The target is a TerB family tellurite resistance protein from Myxococcia.

Target sequence: MNVTLTETERLTFGALLRTLIRLGGYTTPDEQEVVHSVVADLIEVPLGGNVGDVLAALLERSAERYKDDESVRAAADEVTRPEAREAIYGALYEISATETITTGESSVLDWLAARWNIRIQNADIPAG

Starting minibinder sequence: SRVRELREALENGELKSEVDFQVANTLGGSEYKKAKEAGDEELAEEVRRLMEAWGEAYREFLRRQ

Co-folded model of the target and the binder:
């Protein structure tokens, strides 16, 4: 079921997303449409609102709060709820999976999965 | 308009931090979708070209880091 993220959890997602955008670009309209769709499923967009404006504000607030790679990595530790971790990881993975995944993107996702112990879904899969 | 504001920000060198480029692309994506939904193919193409220019500027910005 849908999880409602706290402000800290939203800002952590924003920081991690900024990292993926740096590594993957996502600079075309088609790529941005995917990003917007995933964000709209994760973050509530007010009625009559616009996911682009919500995302823009989130990117800016996360950049203000988490200014370097060390602080972004530390932000991951501020998300402790398993359901929030799963929702954020799933969103980031879905974004990265819509294009050829770069080595950098794969490395960040692997790091995050290890840090958040993301294997619950894979533990239910026989091969994994 | 949002498109004009974004075009001017790029032209005037106002996209200075990494997040400025990321925000410009996100807002550009919204403007592209609105133009397509309105059937305004000329505006949609203009936005697509702006996003291409922002992407080139972003890659150059990252190269200098």
């Amino acid at each position: 079921m849908n999880v409602t993220l706290t402000e800290t959890e939203r800002l952590t997602f924003g920081a991690l997303l900024r990292t993926l955008i740096r590594l993957g670009g996502y600079t075309t309209p088609d790529e941005q449409e995917v990003v917007h769709s995933v964000v709209a499923d994760l973050i509530e967009v007010p009625l009559g609102g616009n996911v682009g404006d919500v995302l823009a504000a989130l990117l800016e607030r996360s950049a203000e709060r988490y200014k370097d790679d060390e602080s972004v990595r530390a932000a991951a530790d501020e998300v402790t709820r398993p359901e929030a971790r799963e929702a954020i990881y799933g969103a980031l993975y879905e974004i990265s999976a819509t294009e050829t995944i770069t080595t950098g993107e794969s490395s960040v996702l692997d790091w995050l999965a290890a840090r958040w112990n993301i294997r619950i879904q894979n533990a239910d899969i026989p091969a994994g | 308009s949002r498109v004009r504001e974004l075009r001017e920000a790029l032209e005037n060198g106002e996209l200075k931090s990494e997040v400025d480029f990321q925000v410009a692309n996100t807002l550009g994506g919204s403007e592209y979708k609105k133009a397509k939904e309105a059937g305004d193919e000329e505006l949609a193409e203009e936005v697509r070209r702006l996003m291409e220019a922002w992407g080139e500027a972003y890659r150059e910005f990252l190269r200098r880091q």

All structures and binding effects described here were predicted by computation, and none was measured.

## Variant 1: G29Y+S30V

G29Y+S30V, in the binder's second helix, outperformed the starting design in silico. G29 had only grazed the target's Q32 and H36, whereas the tyrosine lay across P29, Q32, E33 and H36. V30 traded the serine's hydrogen bond to target N50 for packing against N50 and G52. The added burial probably outweighed the losses, which included binder T26's hydrogen bonds to Q32 and H36, but neither change could be credited alone. Both were carried forward.

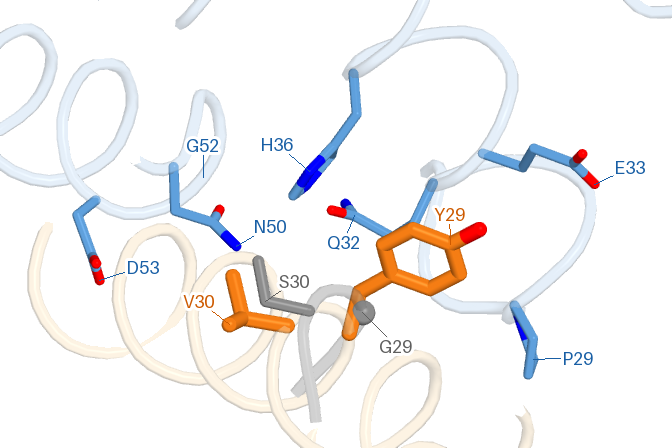
G29Y+S30V beside target P29, Q32, E33, H36, N50, G52 and D53, with old side chains gray, new ones orange and target residues blue. Only one of the repeated predictions is pictured each time, with dashes for its possible hydrogen bonds; only those that persist from model to model count as bonds in the text.

## Variant 2: Y32F

Y32F ranked about level with the best design so far and was not kept. Either ring at this second-helix position rested against the target's P29, suggesting that the hydroxyl contributed little.

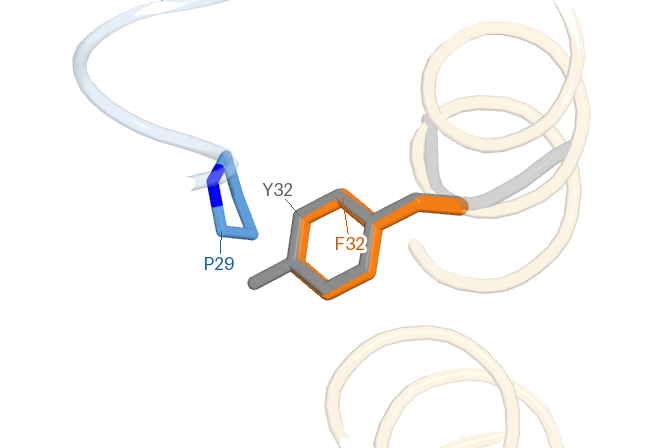
Y32F next to target P29.

## Variant 3: R2Q

R2Q was computed to be unfavorable. From the binder's first helix, R2 had formed a salt bridge with target D53, while the shorter, neutral glutamine made no lasting contact with the target. A new contact between binder V23 and target L59 evidently did not compensate.

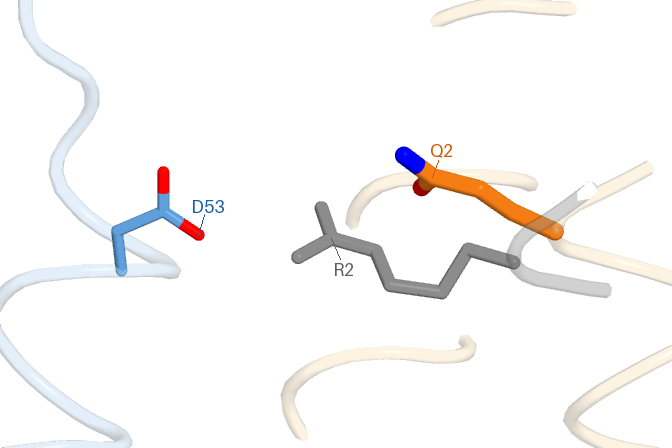
R2Q with target D53.

## Variant 4: R2Y

R2Y also ranked lower than the best design so far. The tyrosine found no stable partner in place of the D53 salt bridge, and binder V30 lost touch with target N50. Together with R2Q, this suggested that the position needed arginine's charge and reach, so R2 stayed.

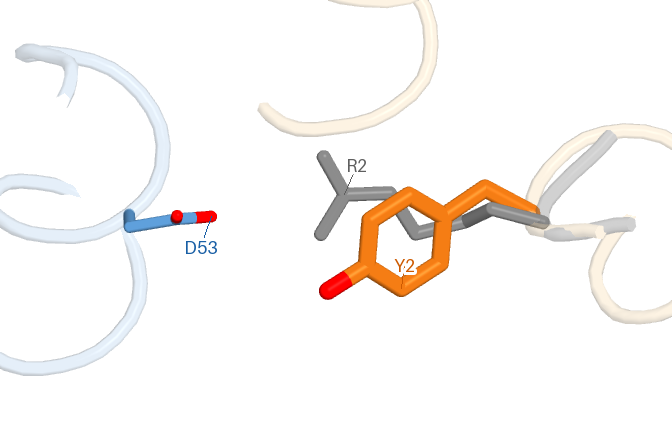
R2Y near target D53.

## Variant 5: E18W

E18W was a much poorer predicted binder. In the second helix, E18 had both leaned against the target's R22 and formed a salt bridge with it. Tryptophan still touched R22, but its bulk was apparently no substitute for the charge pairing.

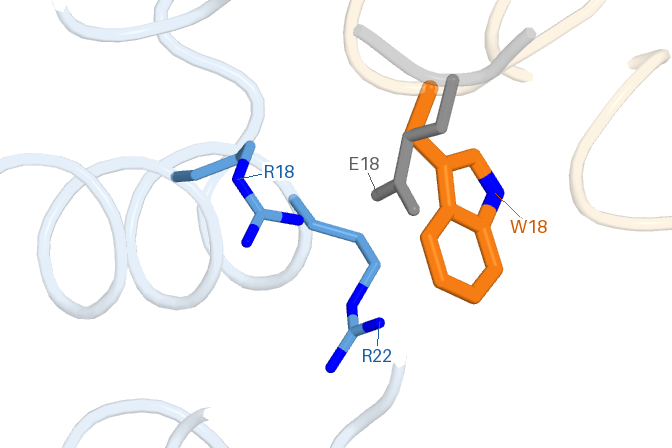
E18W alongside target R18 and R22.

## Variant 6: V23D

V23D underperformed by a wide margin in silico. The second-helix valine had sat against target A56 and E60, whereas aspartate hardly reached A56. Binder R2's salt bridge to D53 and binder Q22's hydrogen bond to the backbone of target R18 disappeared, although new polar contacts formed elsewhere. A short, charged side chain may have been hard to accommodate here, and aspartate is also a poor helix former.

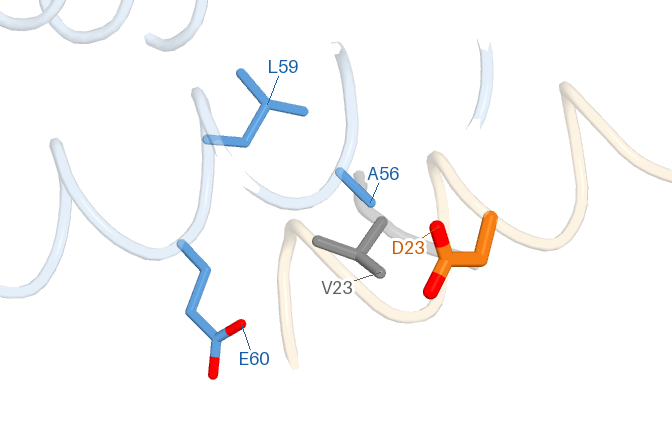
V23D facing target A56, L59 and E60.

## Variant 7: N25F

N25F left the ranking essentially unchanged and was not adopted. The second-helix asparagine had touched T27 in a target loop, and phenylalanine reached both T27 and Q32. The wider contact brought no predicted benefit.

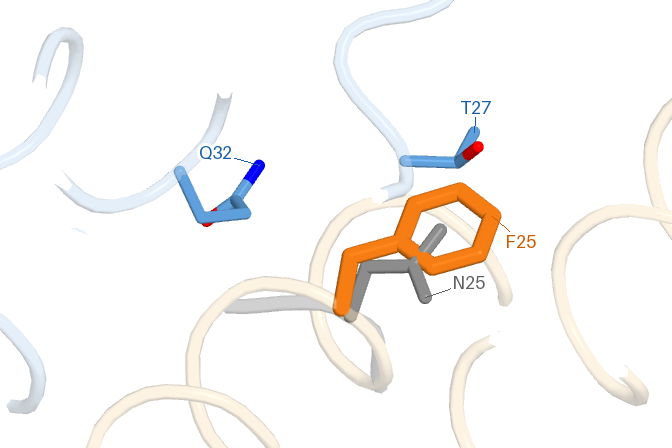
N25F beside target T27 and Q32.

## Variant 8: E18R+L62I

E18R+L62I was computed to be strongly unfavorable. The binder's new arginine put a positive charge close to target R22, where there had been a salt bridge. In the third helix, I62 contacted R22 as the leucine had. Charge repulsion was the likelier cause, although the two changes were not separated.

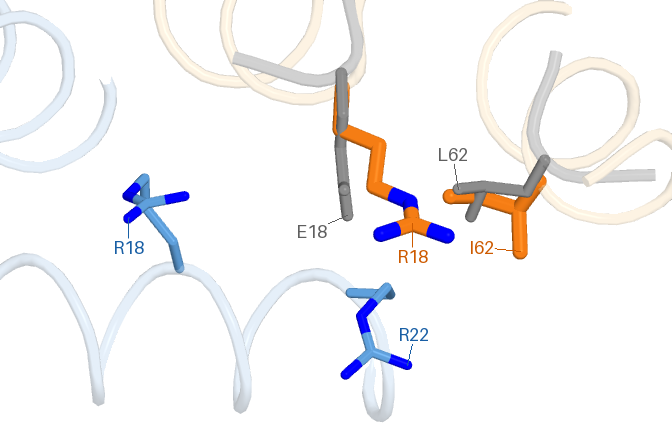
E18R+L62I around target R18 and R22.

## Variant 9: N25L

N25L ranked higher than the best design so far and was carried forward with G29Y+S30V. Leucine met the same target residue as asparagine, T27, so the contacts alone did not explain the gain. Since phenylalanine had not helped, greater hydrophobicity seemed insufficient. Leucine's shape or its strong preference for helices may have mattered.

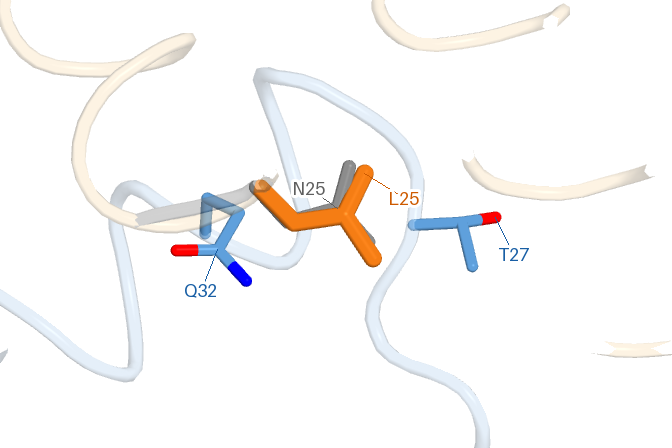
N25L beside target T27 and Q32.

## Variant 10: V23E

V23E performed about the same in silico as the design that now carried L25, and valine was retained. V23 had rested against target E60. Glutamate kept that contact and added a hydrogen bond to the E60 backbone, but brought two negative charges close together. These effects may have cancelled. Its greater length and better fit to a helix could explain why it was tolerated when aspartate was not.

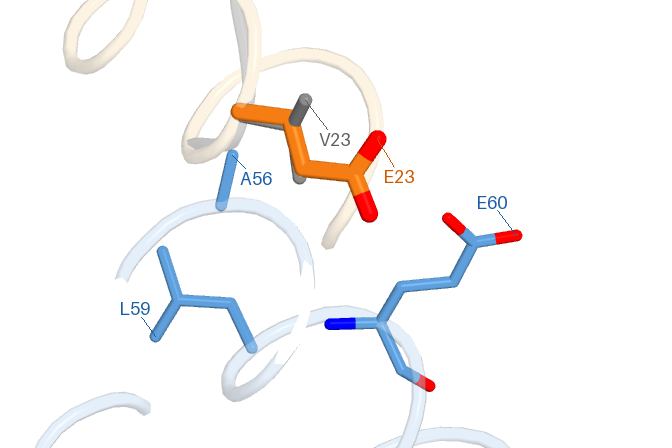
V23E facing target A56, L59 and E60.

## Variant 11: L27N+G55Q

L27N+G55Q ranked far below the best design so far. In the second helix, L27 had been seated against target A56, which asparagine only brushed. In the third, Q55 packed against and hydrogen-bonded to target T27, which glycine had scarcely reached. Elsewhere, binder R2, T26 and V30 lost their contacts with target D53, A56 and N50, respectively. The binder appeared to have loosened along this stretch, and either change could have contributed.

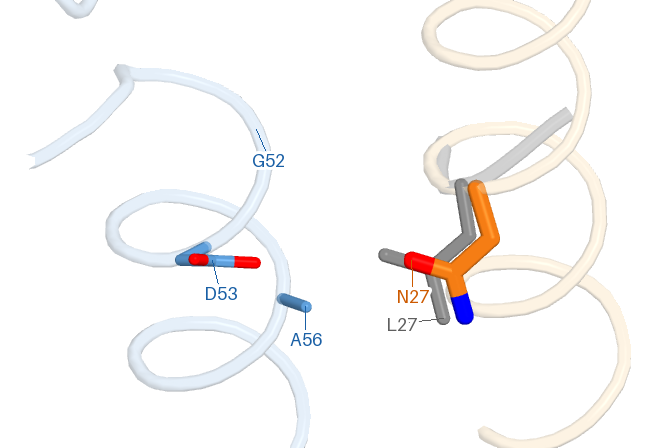
L27N with target G52, D53 and A56.

## Variant 12: V19Y

V19Y was expected to hurt binding. The second-helix valine had nestled among target R18, L59 and A63. Tyrosine kept A63 but exchanged the others for E60, while binder V23 lost its own contact with E60. The ring was probably too large for the valine's site.

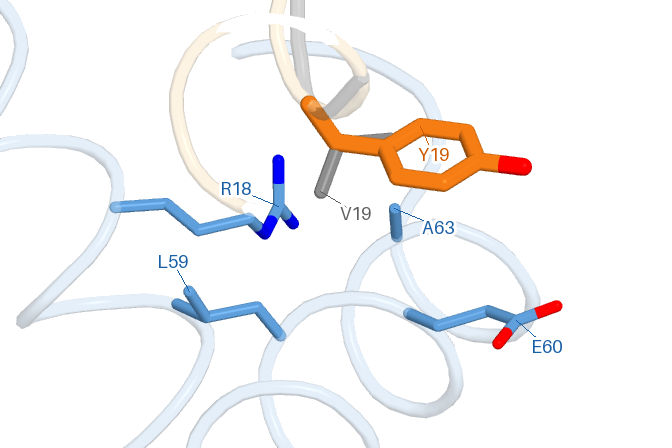
V19Y among target R18, L59, E60 and A63.

## Variant 13: Y29F+M51E

Y29F+M51E was a poorer predicted binder. F29 covered the same target residues as tyrosine: P29, Q32, E33 and H36. In the third helix, however, glutamate gave up methionine's packing against P29 and Q32 for a glancing contact with T27, and binder R48 also lost P29. This pointed to M51E as the costlier change, though a role for the tyrosine hydroxyl could not be excluded.

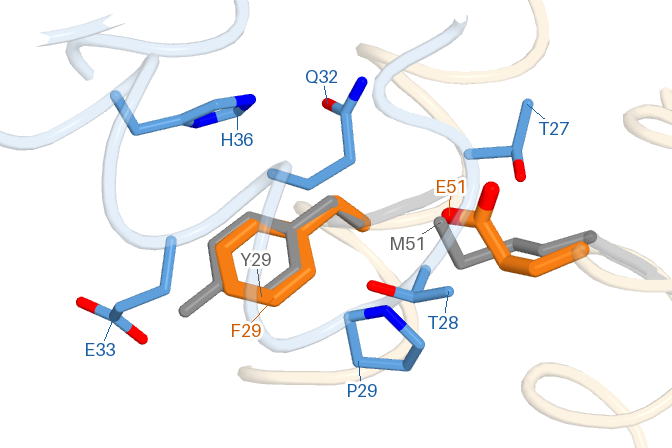
Y29F+M51E with target T27, T28, P29, Q32, E33 and H36.

## Variant 14: G55L

G55L ranked much lower than the best design so far. Leucine pressed against target T27, which glycine had only skimmed, and binder M51 lost its contact with target P29. Both variants that added a side chain at position 55 thus fared badly, suggesting that glycine left room for the target's loop to approach the third helix.

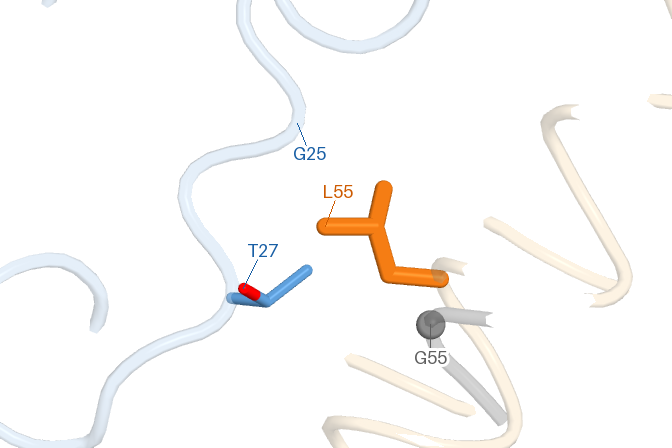
G55L near target G25 and T27.

## Variant 15: V19T+V30E

V19T+V30E underperformed in silico. Threonine kept target L59 and A63 but swapped R18 for E60. E30 preserved the valine's contacts with target N50 and G52 and added a hydrogen bond to the G52 backbone. Binder T26 regained its backbone hydrogen bond to H36 but lost A56. Burying polar groups in place of valines may have cost more than the hydrogen bonds returned, though the share of each change remained unknown.

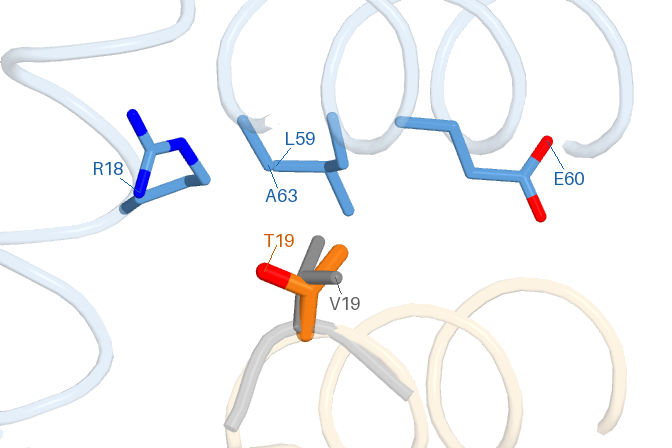
V19T among target R18, L59, E60 and A63.

## Variant 16: E18L

E18L was computed to be unfavorable, though less severely than E18W had been against an earlier design. Leucine stayed in contact with target R22 but could not form the salt bridge, and a new contact between binder Y58 and target T27 did not offset this. Every replacement for E18 removed the negative charge and ranked lower, consistent with that charge being important.

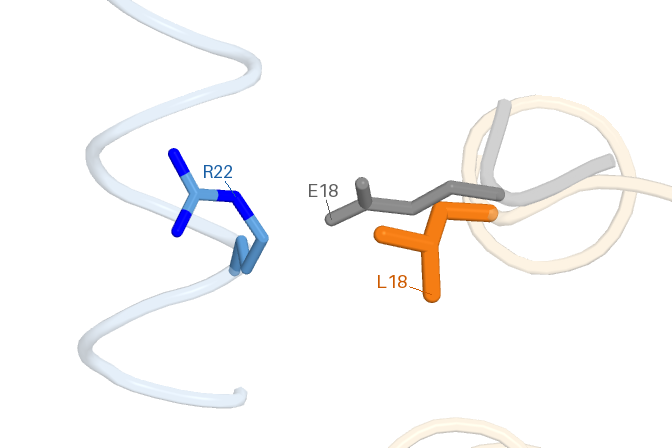
E18L next to target R22.

## What the predictions favored

The best design overall was variant 9, which carried N25L+G29Y+S30V. It outperformed the starting design in silico, and its interface was predicted with confidence.

Final sequence: SRVRELREALENGELKSEVDFQVALTLGYVEYKKAKEAGDEELAEEVRRLMEAWGEAYREFLRRQ

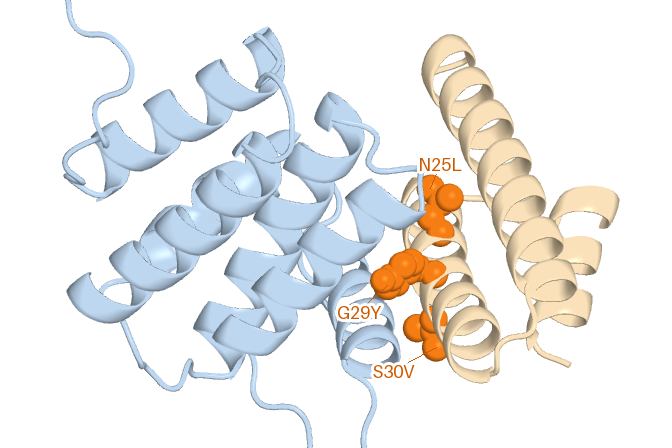
The final complex, with the target pale blue, the binder pale orange and the side chains that differ from the start as orange spheres.

The predictions favored a binder that paired charges with the target at two sites: E18 with target R22, and R2 with target D53. The second helix carried most of the packing, with a compact, nonpolar V19 against target R18, L59 and A63, and leucine at position 25 against T27. An aromatic ring at 29 spanning target P29, Q32, E33 and H36 was favored together with valine at 30 over N50 and G52. Position 32 accepted tyrosine or phenylalanine, and position 23 valine or glutamate.

The nonpolar L27 against target A56, and M51 against P29 and Q32, also looked worth keeping, although each was changed only as part of a pair. Binder Q22, T26 and R48 made interface contacts but were never varied.

The predictions argued against removing either salt bridge, placing aspartate at 23 or a large ring at 19, making both V19 and V30 polar, and adding bulk at G55. Extra contacts or hydrogen bonds did not reliably raise the ranking, particularly when existing contacts were lost along the way.